Interviewer: A tryptophan on a strand of this bacterial serine protease lies against several side chains of a 65-residue helical minibinder.

The target is: MNWNQIVNKVKPYIVKRETPTGSGTGFLCLYNEAKSWCGIATASHVVDYADEWQQPVKIIHQSKDTFFLKEADRVIILDRKTDSAMILFSKPTRSSLPEDLIPI

The starting binder, our first baseline, is: SEIREILADPRRRREFERLSRRVVRRKGYSEESVDEVVELIFLEAERNPPIGDVLLRAVRRKAAQ

How are its variants judged?

Designer: Every structure and outcome here is computed, and no affinity is measured.

Interviewer: Binder Val54 grazes target Asp79, Thr82 and Ser84. Is the binder improved by V54Y?

Designer: It appears not; predicted binding worsens. No reliable pose emerges, perhaps because the ring needs more room than valine.

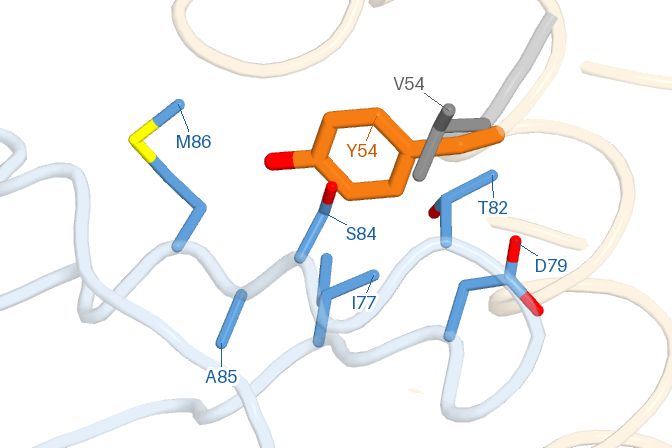
V54Y, with the old side chain gray, the new one orange, and target residues including Asp79, Thr82 and Ser84 blue. These views use one predicted model apiece and draw its polar contacts as dashes; the text counts only contacts that most of the models share.

Interviewer: Binder Ala58 rests on target Ile77 and Leu78, while Arg61 pairs with target Asp79 near Arg80. Does A58L/R61Y bind more tightly or more loosely?

Designer: Far more loosely, by prediction, with no dependable pose. Crowding or a lost salt bridge could be responsible.

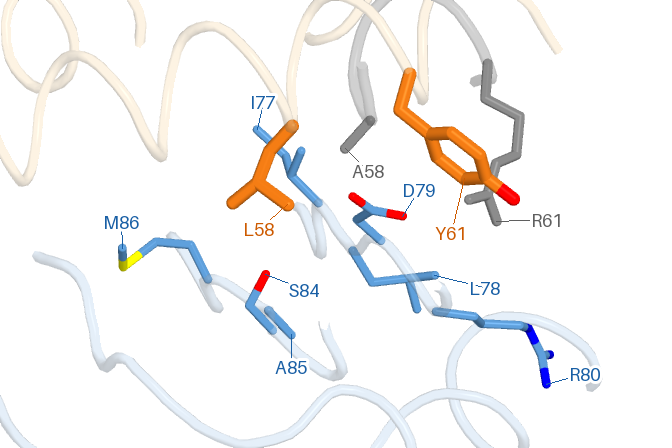
A58L/R61Y beside target Ile77, Leu78, Asp79 and Arg80.

Interviewer: Binder Leu40 nestles among target Leu30, Tyr31, Asn32, Trp37, Cys38 and Leu88. Does L40M make a better binder?

Designer: No, a much worse one in the model, and its placement is uncertain. This pocket probably prefers branched leucine to flexible methionine.

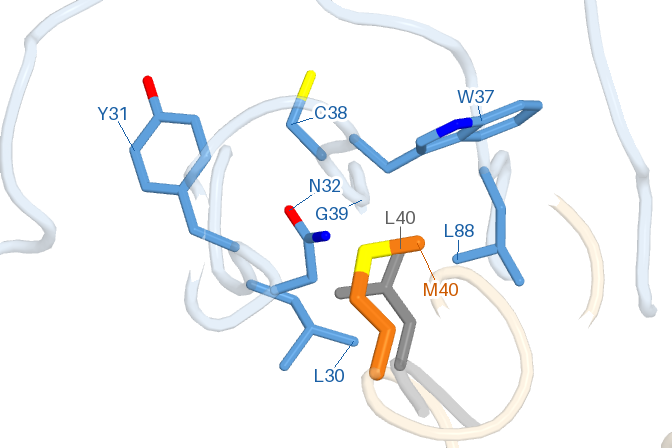
L40M among target Leu30, Tyr31, Trp37 and Leu88.

Interviewer: Binder Glu39 touches target Asn32 and hydrogen-bonds to the backbone of like-charged Glu33. Does changing it along with Ala58, as E39L/A58I, help?

Designer: Apparently not; predicted binding falls sharply, without a convincing pose. Bulk at 58 is again suspect, but leucine also cannot make Glu39's hydrogen bond.

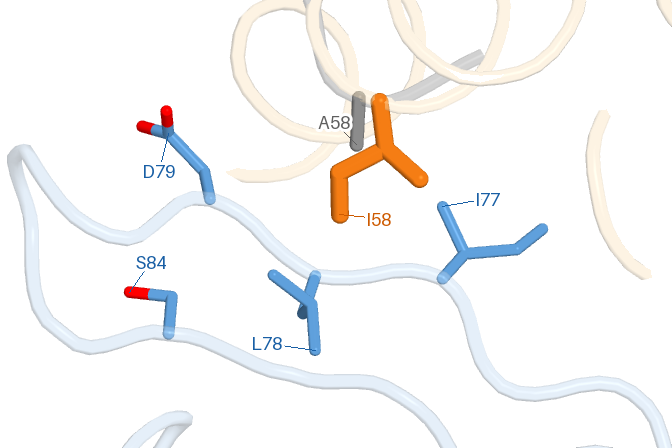
A58I laid onto the earlier pose, beside target Ile77 and Leu78.

Interviewer: Binder Leu43 only brushes target Tyr31 and Asn32. Is L43R tighter or looser than the baseline?

Designer: Looser, as modelled. Arginine does settle against target Asn32 and Glu33, so the contacts don't explain the decline.

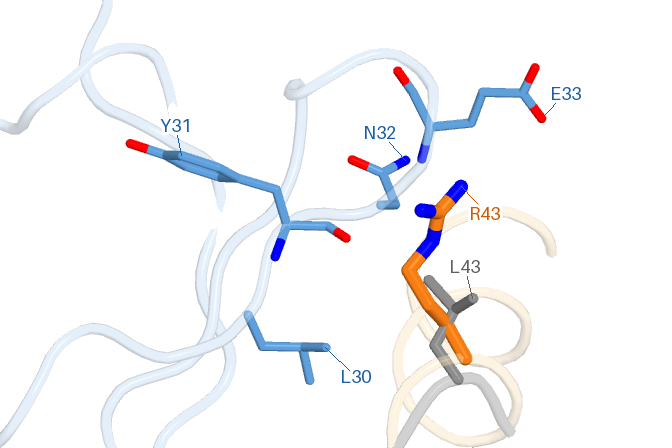
L43R near target Tyr31, Asn32 and Glu33.

Interviewer: Tyr29, in a binder loop, lies against target Trp37 and Val75 and hydrogen-bonds to the backbone of Ala72 and Arg74. Does Y29W make a better binder?

Designer: No, a far worse one is predicted, with no trustworthy pose. Tryptophan is larger and lacks the hydroxyl that probably anchors tyrosine.

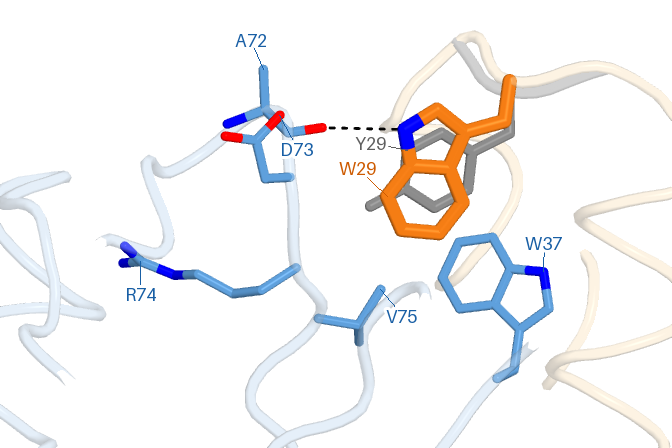
Y29W with target Trp37, Ala72, Arg74 and Val75.

Interviewer: Is the binder improved by Y29M/R61Y, replacing that tyrosine and the arginine paired with target Asp79?

Designer: It appears not; computed binding weakens and the pose is unresolved. Both substitutions remove polar contacts, so neither can be singled out.

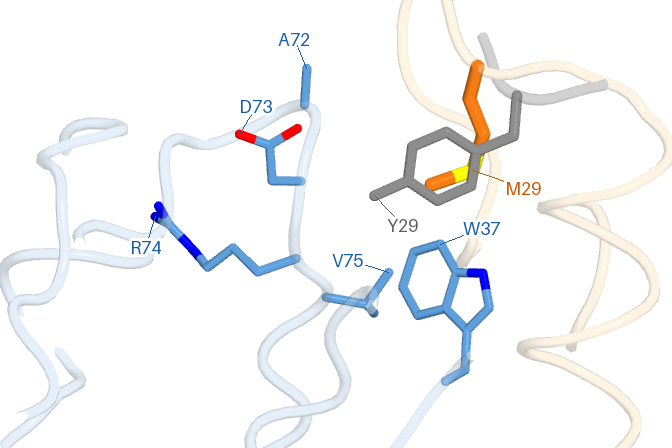
Y29M with target Trp37, Ala72, Arg74 and Val75.

Interviewer: Glu32, on the binder's third helix, has no lasting target contact. Does E32R bind more tightly or more loosely?

Designer: More tightly, by prediction, so it becomes the baseline. Arginine finds no steady partner either; overall charge might matter, but the contacts offer no explanation.

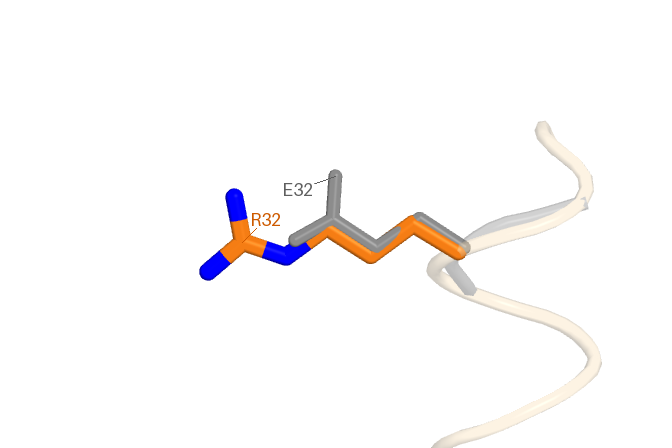
E32R, with no target residue close enough to draw.

Interviewer: Binder Ser33 sits against target Trp37. Does S33F make a better binder?

Designer: No, a much worse one in the model, with no reliable placement. A ring may not fit so close to the tryptophan.

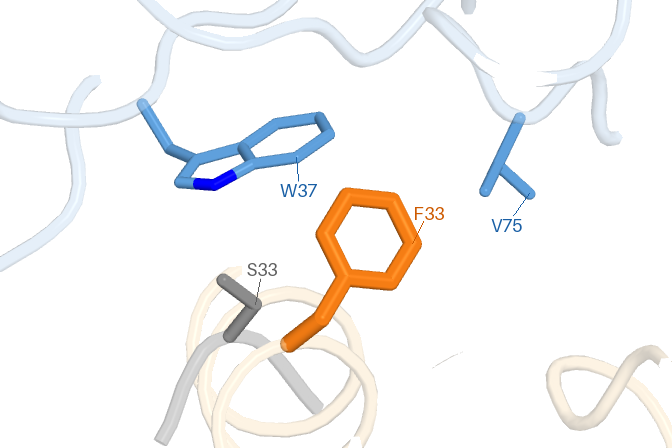
S33F beside target Trp37 and Val75.

Interviewer: Does S33Y, at that same serine, improve things?

Designer: It seems not; predicted binding drops steeply, again without a settled pose. The two aromatics together suggest limited space.

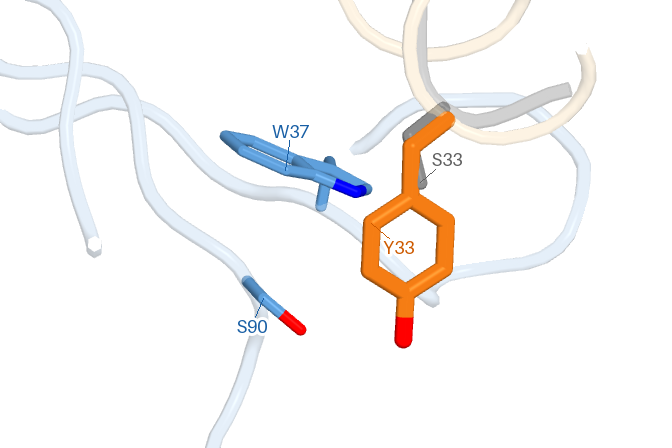
S33Y beside target Trp37 and Ser90.

Interviewer: Binder Arg47 hydrogen-bonds to the backbone of target Cys29. Is R47Y tighter or looser?

Designer: Much looser, as computed. Tyrosine keeps no steady contact, suggesting that arginine's long, flexible donor suits this backbone site.

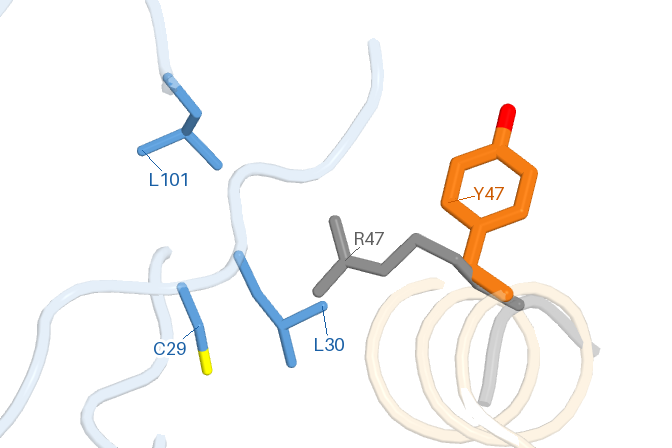
R47Y near target Cys29, Leu30 and Leu101.

Interviewer: Back at binder Leu43, on the fringe of target Tyr31 and Asn32, does L43N make a better binder?

Designer: No, a far worse one is expected. Asparagine skims those residues and Glu33, and binder Val54 loses its packing against target Asp79. With both polar replacements faring worse, leucine may support the binder's own fold.

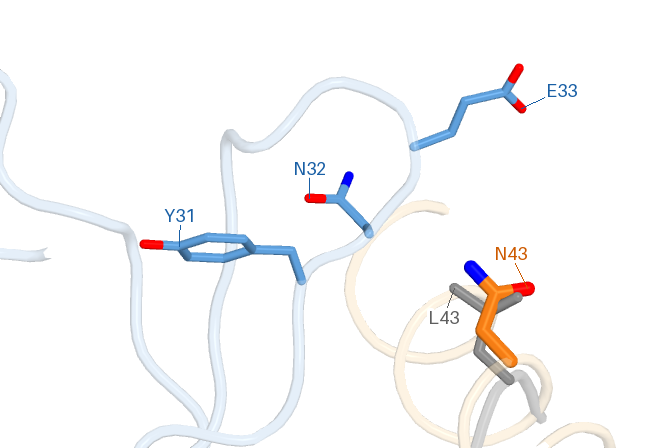
L43N near target Tyr31, Asn32 and Glu33.

Interviewer: Binder Glu36 hydrogen-bonds to target Ser36 and Trp37 and leans on that ring. Is the binder improved by E36A?

Designer: It appears so in the prediction, and E36A joins E32R in the baseline. Alanine still touches Trp37, while binder Arg61 gains a hydrogen bond to target Leu78's backbone and leaves the like charge of Arg80. Alanine favors helices, and glutamate's bonds may not repay the cost of shedding water.

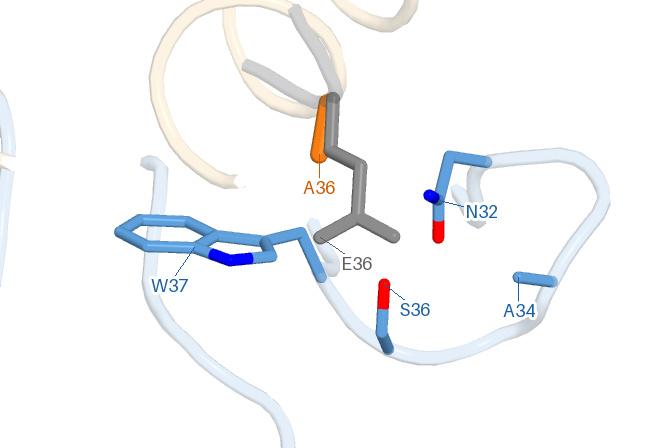
E36A beside target Ser36 and Trp37.

Interviewer: Binder Lys27 forms a salt bridge with target Glu71, touches Val75, and hydrogen-bonds to the backbone of Glu71 and Arg74. Does K27L tighten or loosen binding?

Designer: It loosens predicted binding greatly, leaving no credible pose. Leucine has neither the charge nor the donor group this site seems to need.

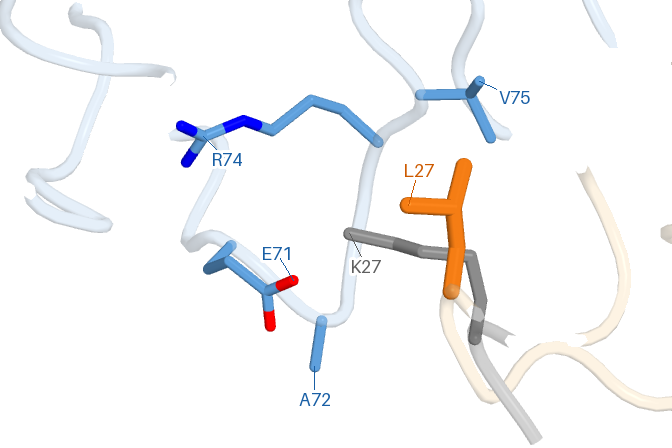
K27L laid onto the earlier pose, near target Glu71, Arg74 and Val75.

Interviewer: Binder Ile41 meets target Ile77, and binder Arg57 pairs with target Asp79. Does I41S/R57K make a better binder?

Designer: No, a much worse one, as modelled. Serine hardly reaches target Ile77 and Leu88, lysine has no steady partner, and packing elsewhere on target Val75 and Leu88 is lost. Either substitution could be responsible.

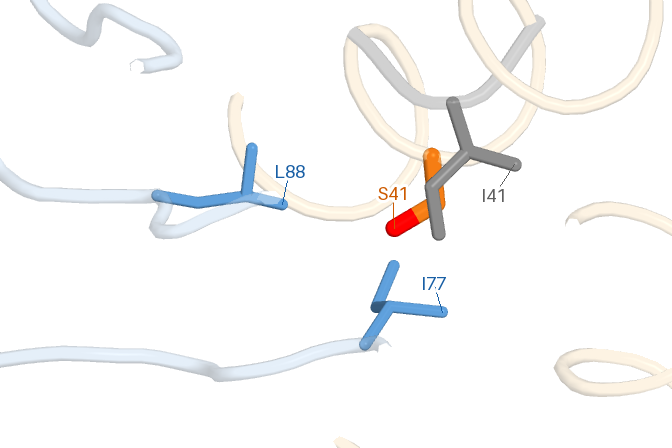
I41S beside target Ile77 and Leu88.

Interviewer: In the binder's fourth helix, Ile51 has no stable contact, while Ala58 rests on target Ile77 and Leu78. Is I51M/A58G an improvement?

Designer: It appears so; predicted binding strengthens, and both are carried forward. Methionine reaches target Met86, while glycine only grazes alanine's partners. Binder Val54 moves from target Thr82 to Ser84, and binder Arg57 nestles against target Asp79. Binder Arg61 switches its salt bridge from target Asp79 to Asp51 and loses its Leu78 hydrogen bond. New hydrophobic contact or a resettled helix may help, but neither substitution is isolated.

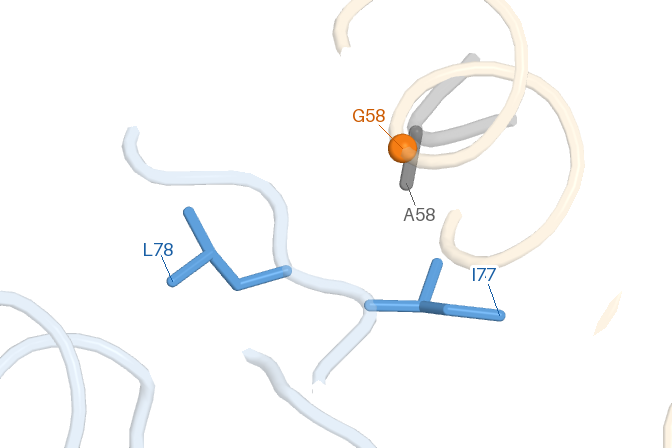
A58G beside target Ile77 and Leu78.

Interviewer: Binder Tyr29 still lies on target Trp37 and Val75, and binder Arg57 on target Asp79. Is Y29Q/R57H tighter or looser?

Designer: Far looser, by prediction. Neither new residue holds a contact, the pose shifts, and binder Lys27 lets go of target Glu71. Losing the ring, the salt bridge or both could explain it.

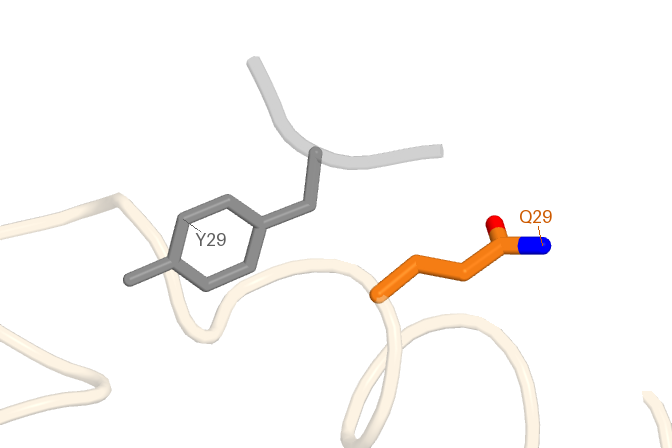
Y29Q, with the old binder laid onto the new pose and no target residue close enough to draw.

Interviewer: Which design is best overall?

Designer: E32R/E36A/I51M/A58G, which has a confidently modelled interface and is predicted to bind far better than the start.

Its sequence is: SEIREILADPRRRREFERLSRRVVRRKGYSERSVDAVVELIFLEAERNPPMGDVLLRGVRRKAAQ

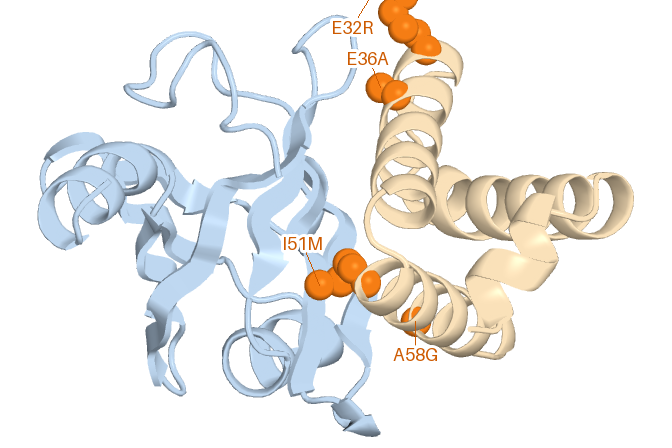
The final complex, with the target pale blue, the binder pale orange, and side chains that differ from the start as orange spheres.

Interviewer: What does this target want from a binder?

Designer: The predictions favor a close-fitting hydrophobic center, with binder Val37, Leu40 and Ile41 covering target Trp37, Ile77 and Leu88. Small side chains at binder positions 33 and 36 suit the space beside the tryptophan, and Tyr29 supplies both a ring and backbone hydrogen bonds.

Around that center, they favor long, positive side chains: binder Lys27 for target Glu71, Arg47 for the target's Cys29 backbone, Arg57 for target Asp79, and Arg61 and Lys62 for target Asp51. On the binder, Met51 and Gly58 are favored as a pair, and Arg32 and Leu43 are preferred despite little or no target contact.

They argue against aromatics at binder positions 33 and 54, polar residues at 43, and probably bulk at 58. Even conservative substitutions at Tyr29 or Leu40 carry a large predicted cost.